The target is a DUF493 domain-containing protein from Ignavibacteriota.

Target sequence: MIIGEGNKKPNIEYPCKWTFKVIGNDLEKMIAAMEEVSTGFDYEITSSNISKKGNYFSMNLIVLLNSDTERISIYNLLSERPCIKYIL

Starting nanobody sequence: QVQLQESGGGLVQAGGSLRLSCAASRSIADFDFINWYRQPPGMQRELVATINKDGDTIYADSVKGRFTISRDRARNTVYLQMNSLKPEDTGVYYCNALEWNRRRRRWTWYWGQGTQVTVSS

Structure prediction before any mutation:
């Protein structure tokens, strides 16, 4: 199923809106981080629900991106923040 | 334009209990999240507990099992019940509400002024 994944790297056509699902443990710090790394981009931050077992918040950062370089840079900057546990 | 007023802080011995209250000037049903934060002496403010519109809660690991966030929509008030208090729980406790601003397409934060909690050994 997964399977013969000869192609694990998607071919992304830019410009596009990309959604980072940002999971962490502190709303204030998470939202501040998402705003900081998205400065200068067209972006939006929305909430999504956390499971009843969840000890983490889940937020969506939606960014209009022009390149893989921009996407990877945002991912790396977010992943450096201690309040952010996962980015999906 | 939103006012949050904390009360219930004070000096308590380790092992004791306190109940903090946060009275809101607007219906608490309107907010996406209502939170308790604390700022220990000389440290950054940290999240303690959250309750969302659906009543789902999240707690910091350091307080889980000892603290309980709750709300009373009729009194427009959110509470933090703090049991088994430790000196490490000392700090200024802030009530905070967070809502999505549709016009600005931004999250808007409202903060109370804080109430001091001091736990002595």
């Amino acid at each position: 199923m997964i399977i013969g994944e000869g192609n694990k790297k998607p071919n992304i056509e830019y410009p596009c809106k990309w959604t980072f699902k940002v999971i962490g443990n502190d709303l204030e710090k998470m939202i501040a981080a998402m705003e900081e790394v998205s400065t200068g981009f067209d972006y939006e931050i929305t909430s999504s629900n956390i499971s009843k077992k969840g000890n983490y918040f889940s937020m969506n950062l939606i960014v209009l991106l022009n390149s893989d370089t921009e996407r990877i840079s945002i991912y790396n900057l977010l992943s450096e923040r201690p309040c952010i546990k996962y980015i999906l | 334009q939103v006012q949050l007023q904390e009360s219930g802080g004070g000096l308590v011995q380790a092992g004791g209990s306190l109940r903090l209250s946060c009275a809101a000037s607007r219906s608490i049903a309107d907010f996406d999240f209502i939170n308790w934060y604390r700022q220990p002496p000389g440290m950054q403010r940290e999240l303690v507990a959250t309750i969302n519109k659906d009543g789902d809660t999240i707690y910091a690991d350091s307080v889980k099992g000892r603290f309980t966030i709750s709300r009373d929509r009729a009194r427009n008030t959110v509470y933090l019940q703090m049991n088994s208090l430790k000196p490490e729980d000392t700090g200024v406790y802030y009530c905070n509400a967070l809502e999505w601003n549709r016009r600005r397409r931004r999250w808007t934060w409202y903060w109370g002024q804080g109430t001091q909690v001091t736990v002595s050994s």

All structures here are computed, and every effect on binding is an estimate drawn from them that no experiment has tested.

Problem: The binder's W109, in CDR3, rests against the target's L27, E28 and I31. Would W109D change predicted binding relative to the starting design, our current lead?

Solution: Yes, predicted binding is far weaker, and the variant has no reliable placement on the target. Aspartate probably fails to cover the nonpolar L27 and I31, and it brings a negative charge close to E28.

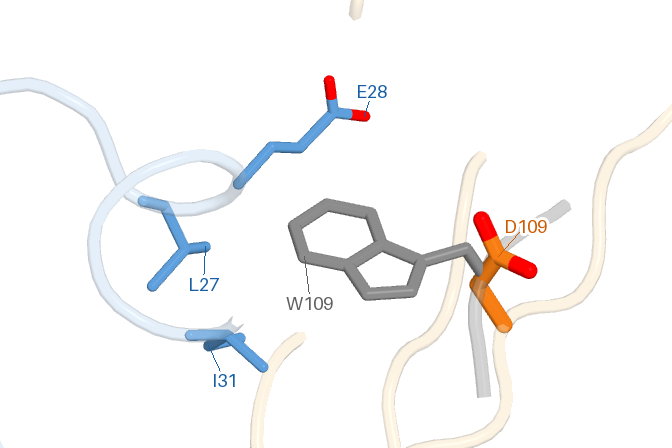
W109D beside the target's L27, E28 and I31, with the old side chain in gray, the new one in orange and target residues in blue. Here and below, any dashes link polar atoms that lie close in one sampled model; a bond that most other predictions lack is treated as absent in the text.

Problem: W109L puts leucine in place of the same tryptophan, which lies across L27, E28 and I31 on a target helix. In which direction does it push predicted binding?

Solution: Downward. L109 still touches E28 but loses L27 and I31. Being hydrophobic is apparently not enough here, as leucine seems too small to span the surface that the indole ring covers.

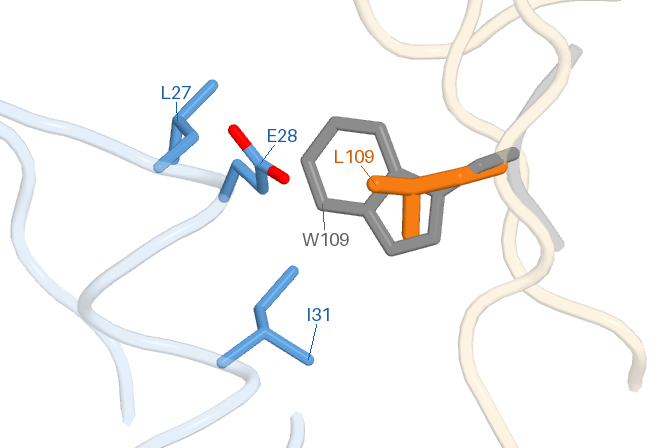
W109L with the target's L27, E28 and I31.

Problem: The binder's L98, also in CDR3, contacts the target's I31. Does L98W cost us any predicted binding?

Solution: Yes, a great deal, and the model no longer settles on a trustworthy complex. The likely reason is crowding, since a space that fits leucine may have no room for a rigid double ring.

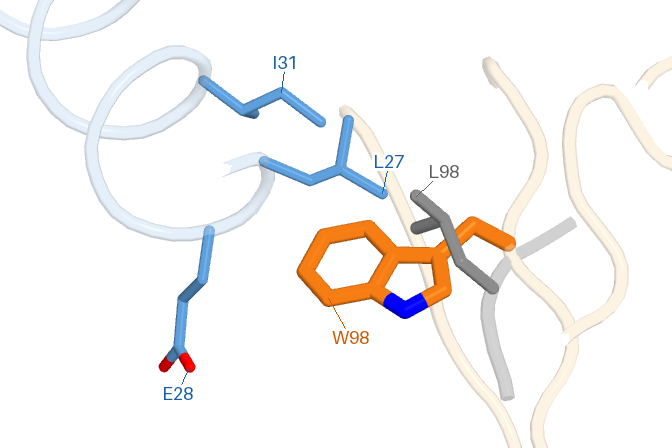
L98W near the target's L27, E28 and I31.

Problem: In CDR1, the binder's F33 sits against the target's L27, S47 and F57. Will F33K let the binder engage the target more strongly?

Solution: No, it is predicted to bind much less strongly, and its position on the target becomes uncertain. L27 and F57 form a greasy patch, where lysine would presumably have to shed water without finding a partner for its charge.

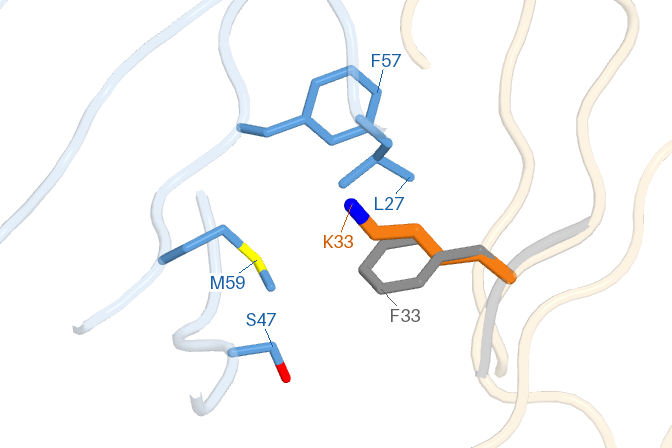
F33K, overlaid on the earlier design's pose, with the target's L27, S47, F57 and M59.

Problem: This round returns to the binder's W109 and its target partners L27, E28 and I31. Would W109E bind any differently from the current lead?

Solution: Yes, far more weakly in the prediction, with no dependable bound structure. Both acidic replacements fare worse than leucine, which suggests that a negative charge near E28 adds to the penalty for losing the ring.

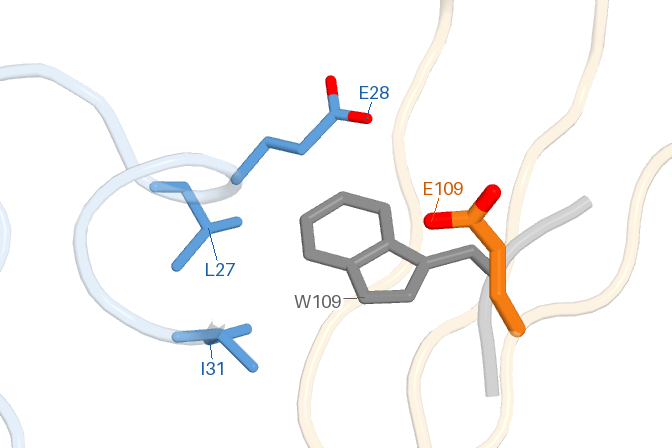
W109E alongside the target's L27, E28 and I31.

Problem: F33T trades the binder's ring, which meets the target's L27, S47 and F57, for a small, uncharged side chain. Which way does modelled binding move?

Solution: It falls. T33 keeps the contact with L27 but gives up S47 and F57, probably because threonine is too short to bridge the target's helix and its strands.

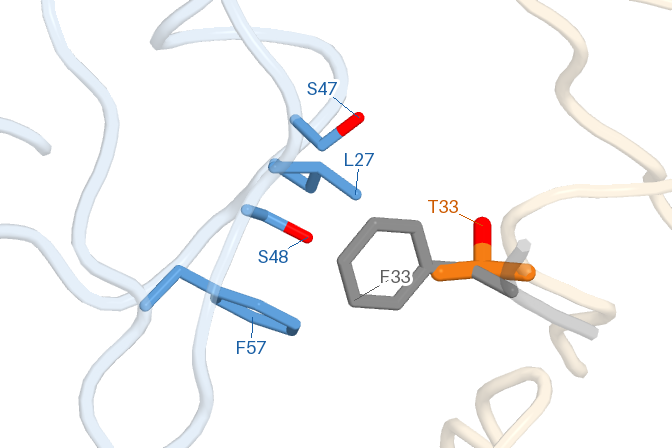
F33T among the target's L27, S47, S48 and F57.

Problem: The binder's Y59, in CDR2, only grazes the target's N55. Is there a price for Y59W?

Solution: No, predicted binding holds about steady, and the current lead stays as it is. W59 also just brushes N55, while the binder's F33 picks up a contact with the target's M59. Position 59 of the binder seems too peripheral for a larger ring to matter.

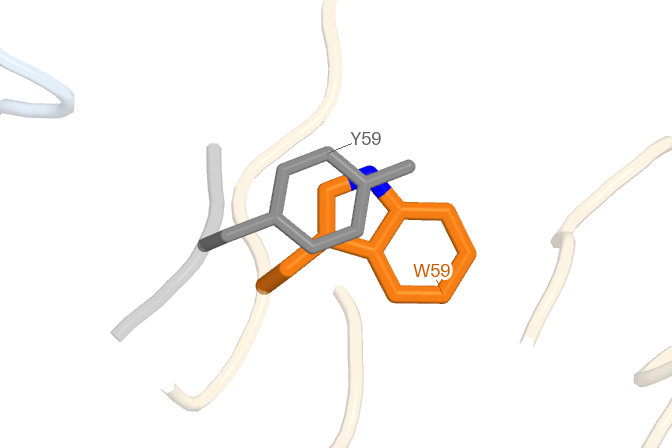
Y59W, with no target residue close enough to draw.

Problem: F33D puts an acid where the binder's phenylalanine touches the target's L27, S47 and F57. Will it strengthen the interaction?

Solution: No, computed binding drops sharply, and no convincing docked arrangement remains. Together with F33K, this suggests that the patch tolerates a charge of either sign poorly.

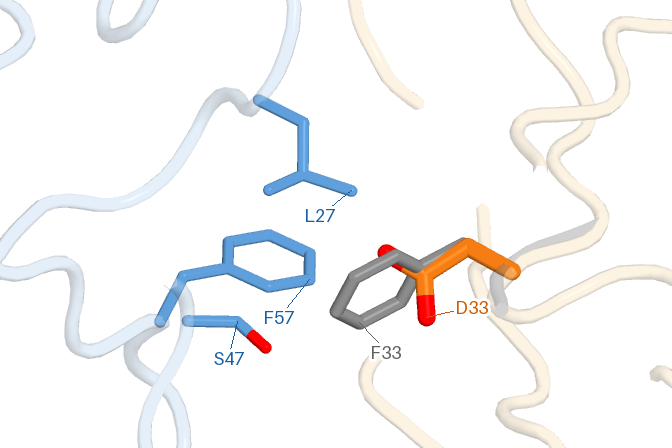
F33D, superimposed on the earlier design's pose, with the target's L27, S47 and F57.

Problem: F33N replaces that same ring, facing the target's L27, S47 and F57, with a neutral amide. Would binding be any different from the current lead's?

Solution: Yes, it is predicted to be weaker. N33 reaches only L27, and the salt bridge from the binder's R105 to the target's E44 disappears. The loss is smaller than with the similarly sized aspartate, consistent with charge carrying a cost of its own.

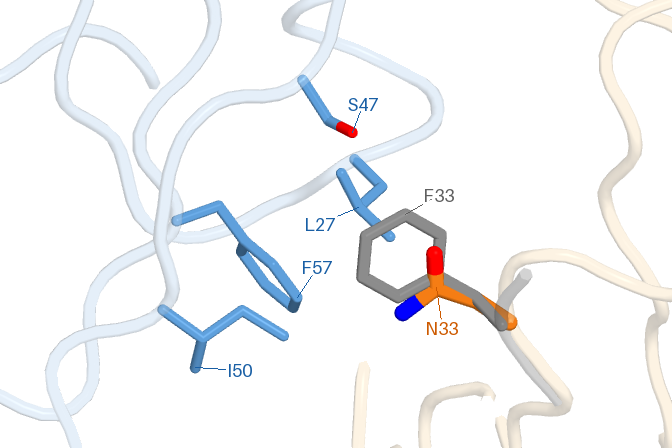
F33N with the target's L27, S47, I50 and F57.

Problem: F33M offers the target's L27, S47 and F57 a flexible, nonpolar chain in place of the binder's ring. In which direction does predicted binding go?

Solution: Down. M33 retains L27 and F57 but lets go of S47. Even a hydrophobic substitute falls short, so phenylalanine's flat, rigid shape probably matters too.

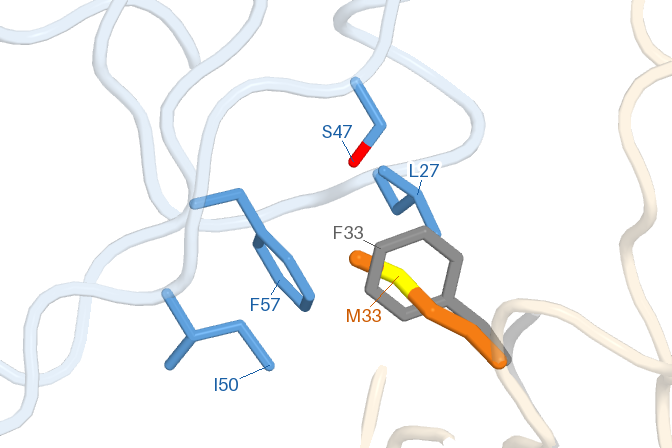
F33M next to the target's L27, S47, I50 and F57.

Problem: The binder's N35, in CDR1, makes only glancing contact with the target's L27. Does N35H cost us anything?

Solution: Yes, predicted binding is lost. H35 engages L27 no better, while the binder's W109 loses the target's I31 and the binder's W111 loses the target's E28. The bulkier histidine may nudge these tryptophans away from the helix.

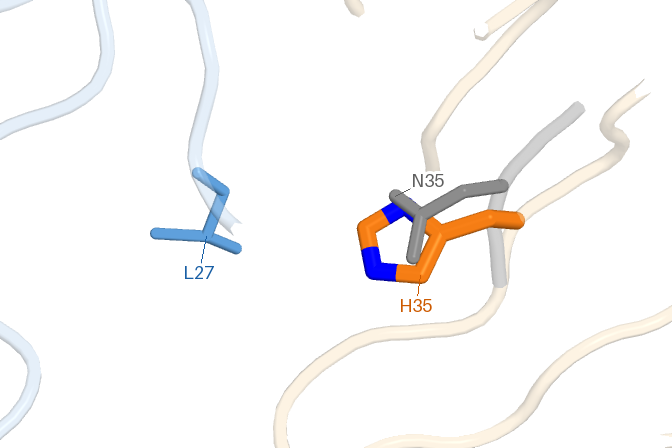
N35H and the target's L27.

Problem: The binder's W107, in CDR3, nestles among the target's I31, I45, T46, S47 and M59 and hydrogen-bonds to the I45 backbone. Will W107D give a firmer hold?

Solution: No, the predicted hold is far weaker, and the binder cannot be placed with confidence. A short, charged side chain likely leaves this largely hydrophobic site between helix and strands unfilled.

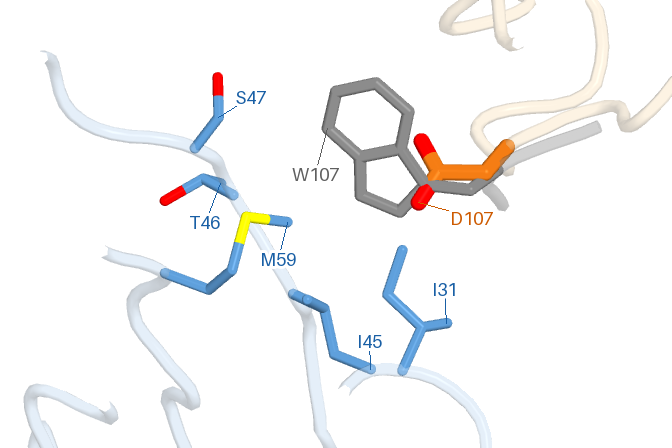
W107D, overlaid on the earlier design's pose, with the target's I31, I45, T46, S47 and M59.

Problem: This round pairs L98W with R106Y. The binder's L98 touches the target's I31, and its R106 skims the target's Y43. Would the pair alter binding?

Solution: Yes, predicted binding is much weaker, with no credible complex to inspect. L98W caused a similar collapse alone and could account for this one, so the effect of R106Y remains unknown.

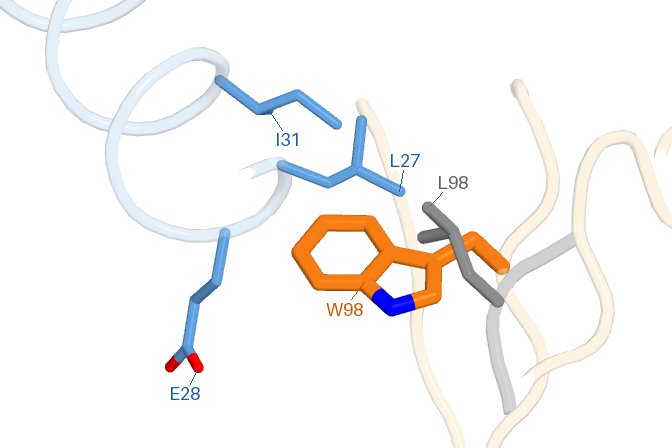
L98W with the target's L27, E28 and I31.

Problem: The binder's N52, in CDR2, has no lasting contact with the target. Which way does N52L push predicted binding?

Solution: Upward, and this variant becomes the current lead. L52 settles against the target's I50, and that new hydrophobic pairing plausibly explains the gain.

Other contacts rearrange as well. The binder's D32 now touches and hydrogen-bonds to the target's S47, and its F33 reaches the target's M59. Meanwhile the binder's I58, R105 and W107 lose their links to the target's Y56, E44 and S47, respectively.

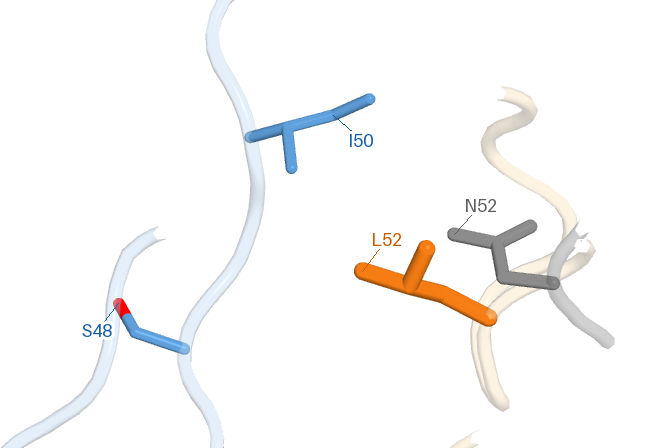
N52L beside the target's S48 and I50.

Problem: In the current lead, the binder's D54 just brushes the target's N49. Its W107 contacts the target's I31, I45, T46 and M59 and hydrogen-bonds to E35 through its own backbone. Do D54S and W107F together cost any binding?

Solution: No, predicted binding improves, and both join N52L in the current lead. S54 makes no consistent target contact, while F107 keeps I31, I45 and the bond to E35. The binder's Y37 gains packing and a hydrogen bond with the target's E28, though the binder's D32 and F33 release the target's S47 and F57, respectively.

Phenylalanine seems to preserve enough of the nonpolar surface that aspartate lacked at 107, and removing D54's charge may suit this acidic target surface. Neither mutation is tried alone, so the credit cannot be divided.

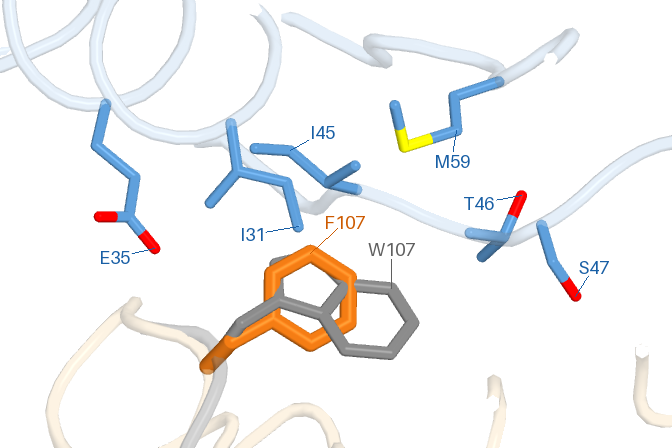
W107F among the target's I31, E35, I45, T46, S47 and M59.

Problem: The binder's T50, in CDR2, leans on the target's F57. Will T50Y let the binder engage more strongly?

Solution: No, modelled binding is far weaker. Y50 still meets F57, and the binder's F107 gains the target's M59, but the binder's Y37 loses its packing and hydrogen bond with the target's E28. The large ring may act as a wedge, although these contact changes do not fully explain so steep a drop.

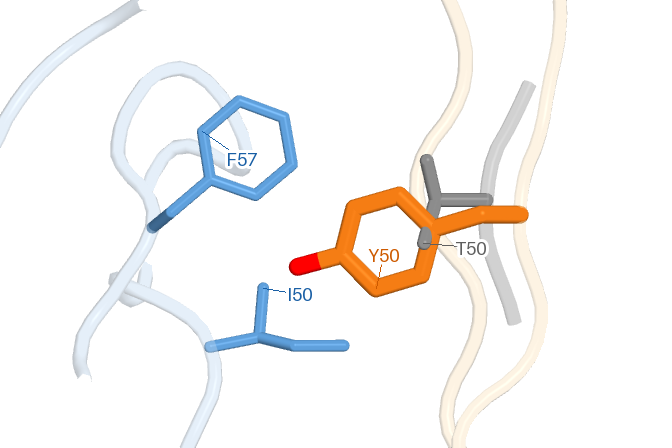
T50Y near the target's I50 and F57.

Problem: The binder's I58, also in CDR2, lies against the target's I50, N55 and F57. Would I58K bind any differently from the current lead?

Solution: Yes, it is predicted to bind more strongly, and I58K is carried forward. K58 keeps those contacts, adds the target's Y56, and hydrogen-bonds to the target's N25 and the backbone of N55. The target's S47 also gains hydrogen bonds with the binder's D32 and contact with its L52.

Lysine probably suits this spot because its long carbon chain does isoleucine's packing while its charged tip reaches polar partners, which it may lack at position 33.

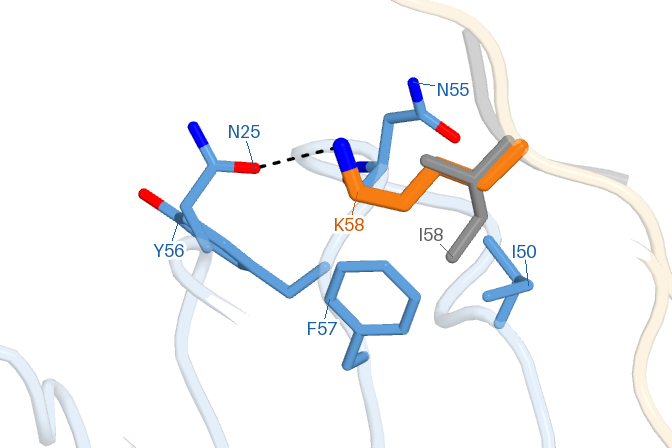
I58K with the target's N25, I50, N55, Y56 and F57.

Problem: The binder's D32 forms hydrogen bonds with the target's S47 that involve both residues' backbones, and its W100 lies along the target's Y43, E44 and I45. In which direction do D32G and W100F together push predicted binding?

Solution: Steeply downward, leaving no well-defined complex. Glycine may loosen CDR1, and the smaller ring may cover less of the target's strand. Either mutation, or both, could be responsible.

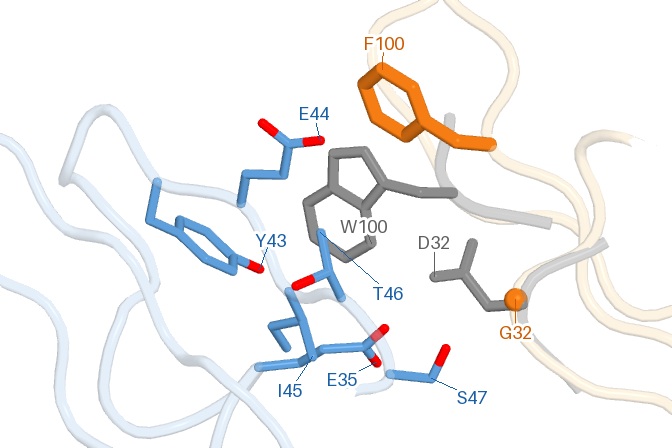
W100F and D32G, superimposed on the earlier design's pose, with the target's E35, Y43, E44, I45, T46 and S47.

Problem: The binder's D56 contacts the target's N49 and I50 and hydrogen-bonds to the I50 backbone, while its neighbour T57 lightly touches the target's I50 and N55. Do D56S and T57I cost us anything?

Solution: Yes, the predicted loss is large, and neither is kept. Neither new residue holds a stable target contact, and the binder shifts position. Its D32 loses the bond to the target's S47 backbone, and its L47 and K58 part from the target's F57 and Y56, respectively. Losing D56 as an anchor is a plausible cause, but T57I may contribute too.

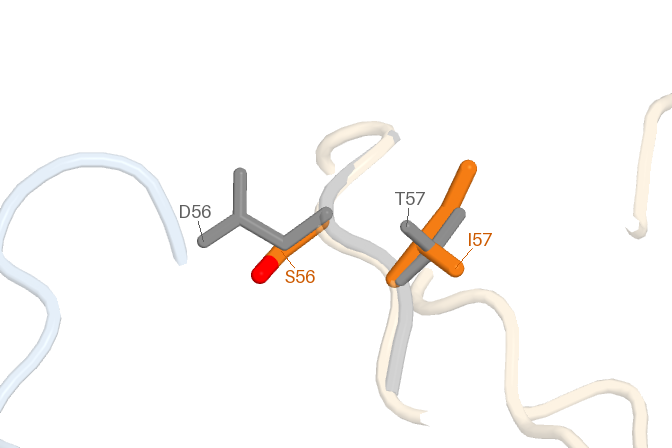
D56S and T57I, with the old binder overlaid on the new pose and no target residue close enough to draw.

The best design overall carries N52L, D54S, W107F and I58K. It is predicted to bind far better than the starting nanobody, and its interface is modelled with confidence.

Final sequence: QVQLQESGGGLVQAGGSLRLSCAASRSIADFDFINWYRQPPGMQRELVATILKSGDTKYADSVKGRFTISRDRARNTVYLQMNSLKPEDTGVYYCNALEWNRRRRRFTWYWGQGTQVTVSS

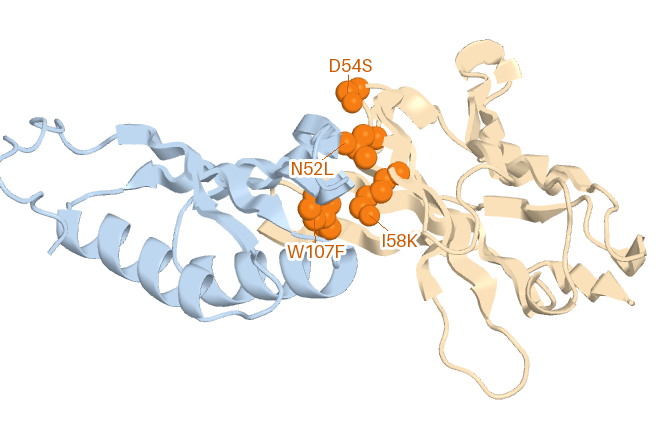
The whole final complex, with the target in pale blue, the binder in pale orange and side chains that differ from the start as orange spheres.

Against this target, the predictions favor aromatic side chains over the nonpolar surface where helix meets strands. The binder's F33 covers the target's L27, S47 and M59, and its W109 covers the target's E28 and I31; both outperform every replacement tried. At binder position 107, phenylalanine serves against the target's I31 and I45, at least alongside D54S.

Around the target's I50, the predictions favor a hydrophobic leucine at binder position 52 and, at 58, a lysine that can both pack and hydrogen-bond. The binder's D32, D56 and W100 look worth keeping for their contacts along the target's strand, though each is changed only as part of a pair. Polar contacts complete the modelled interface, with the binder's Y37, R102 and R105 meeting the target's acidic E28, E44 and D42, respectively, although no mutation tests them directly.

The predictions disfavor smaller or more flexible side chains at binder positions 33 and 109, and especially a charge at 33 or an acid at 107 or 109. They also disfavor added bulk at 35, 50 and 98, where the original asparagine, threonine and leucine appear to suit the available space.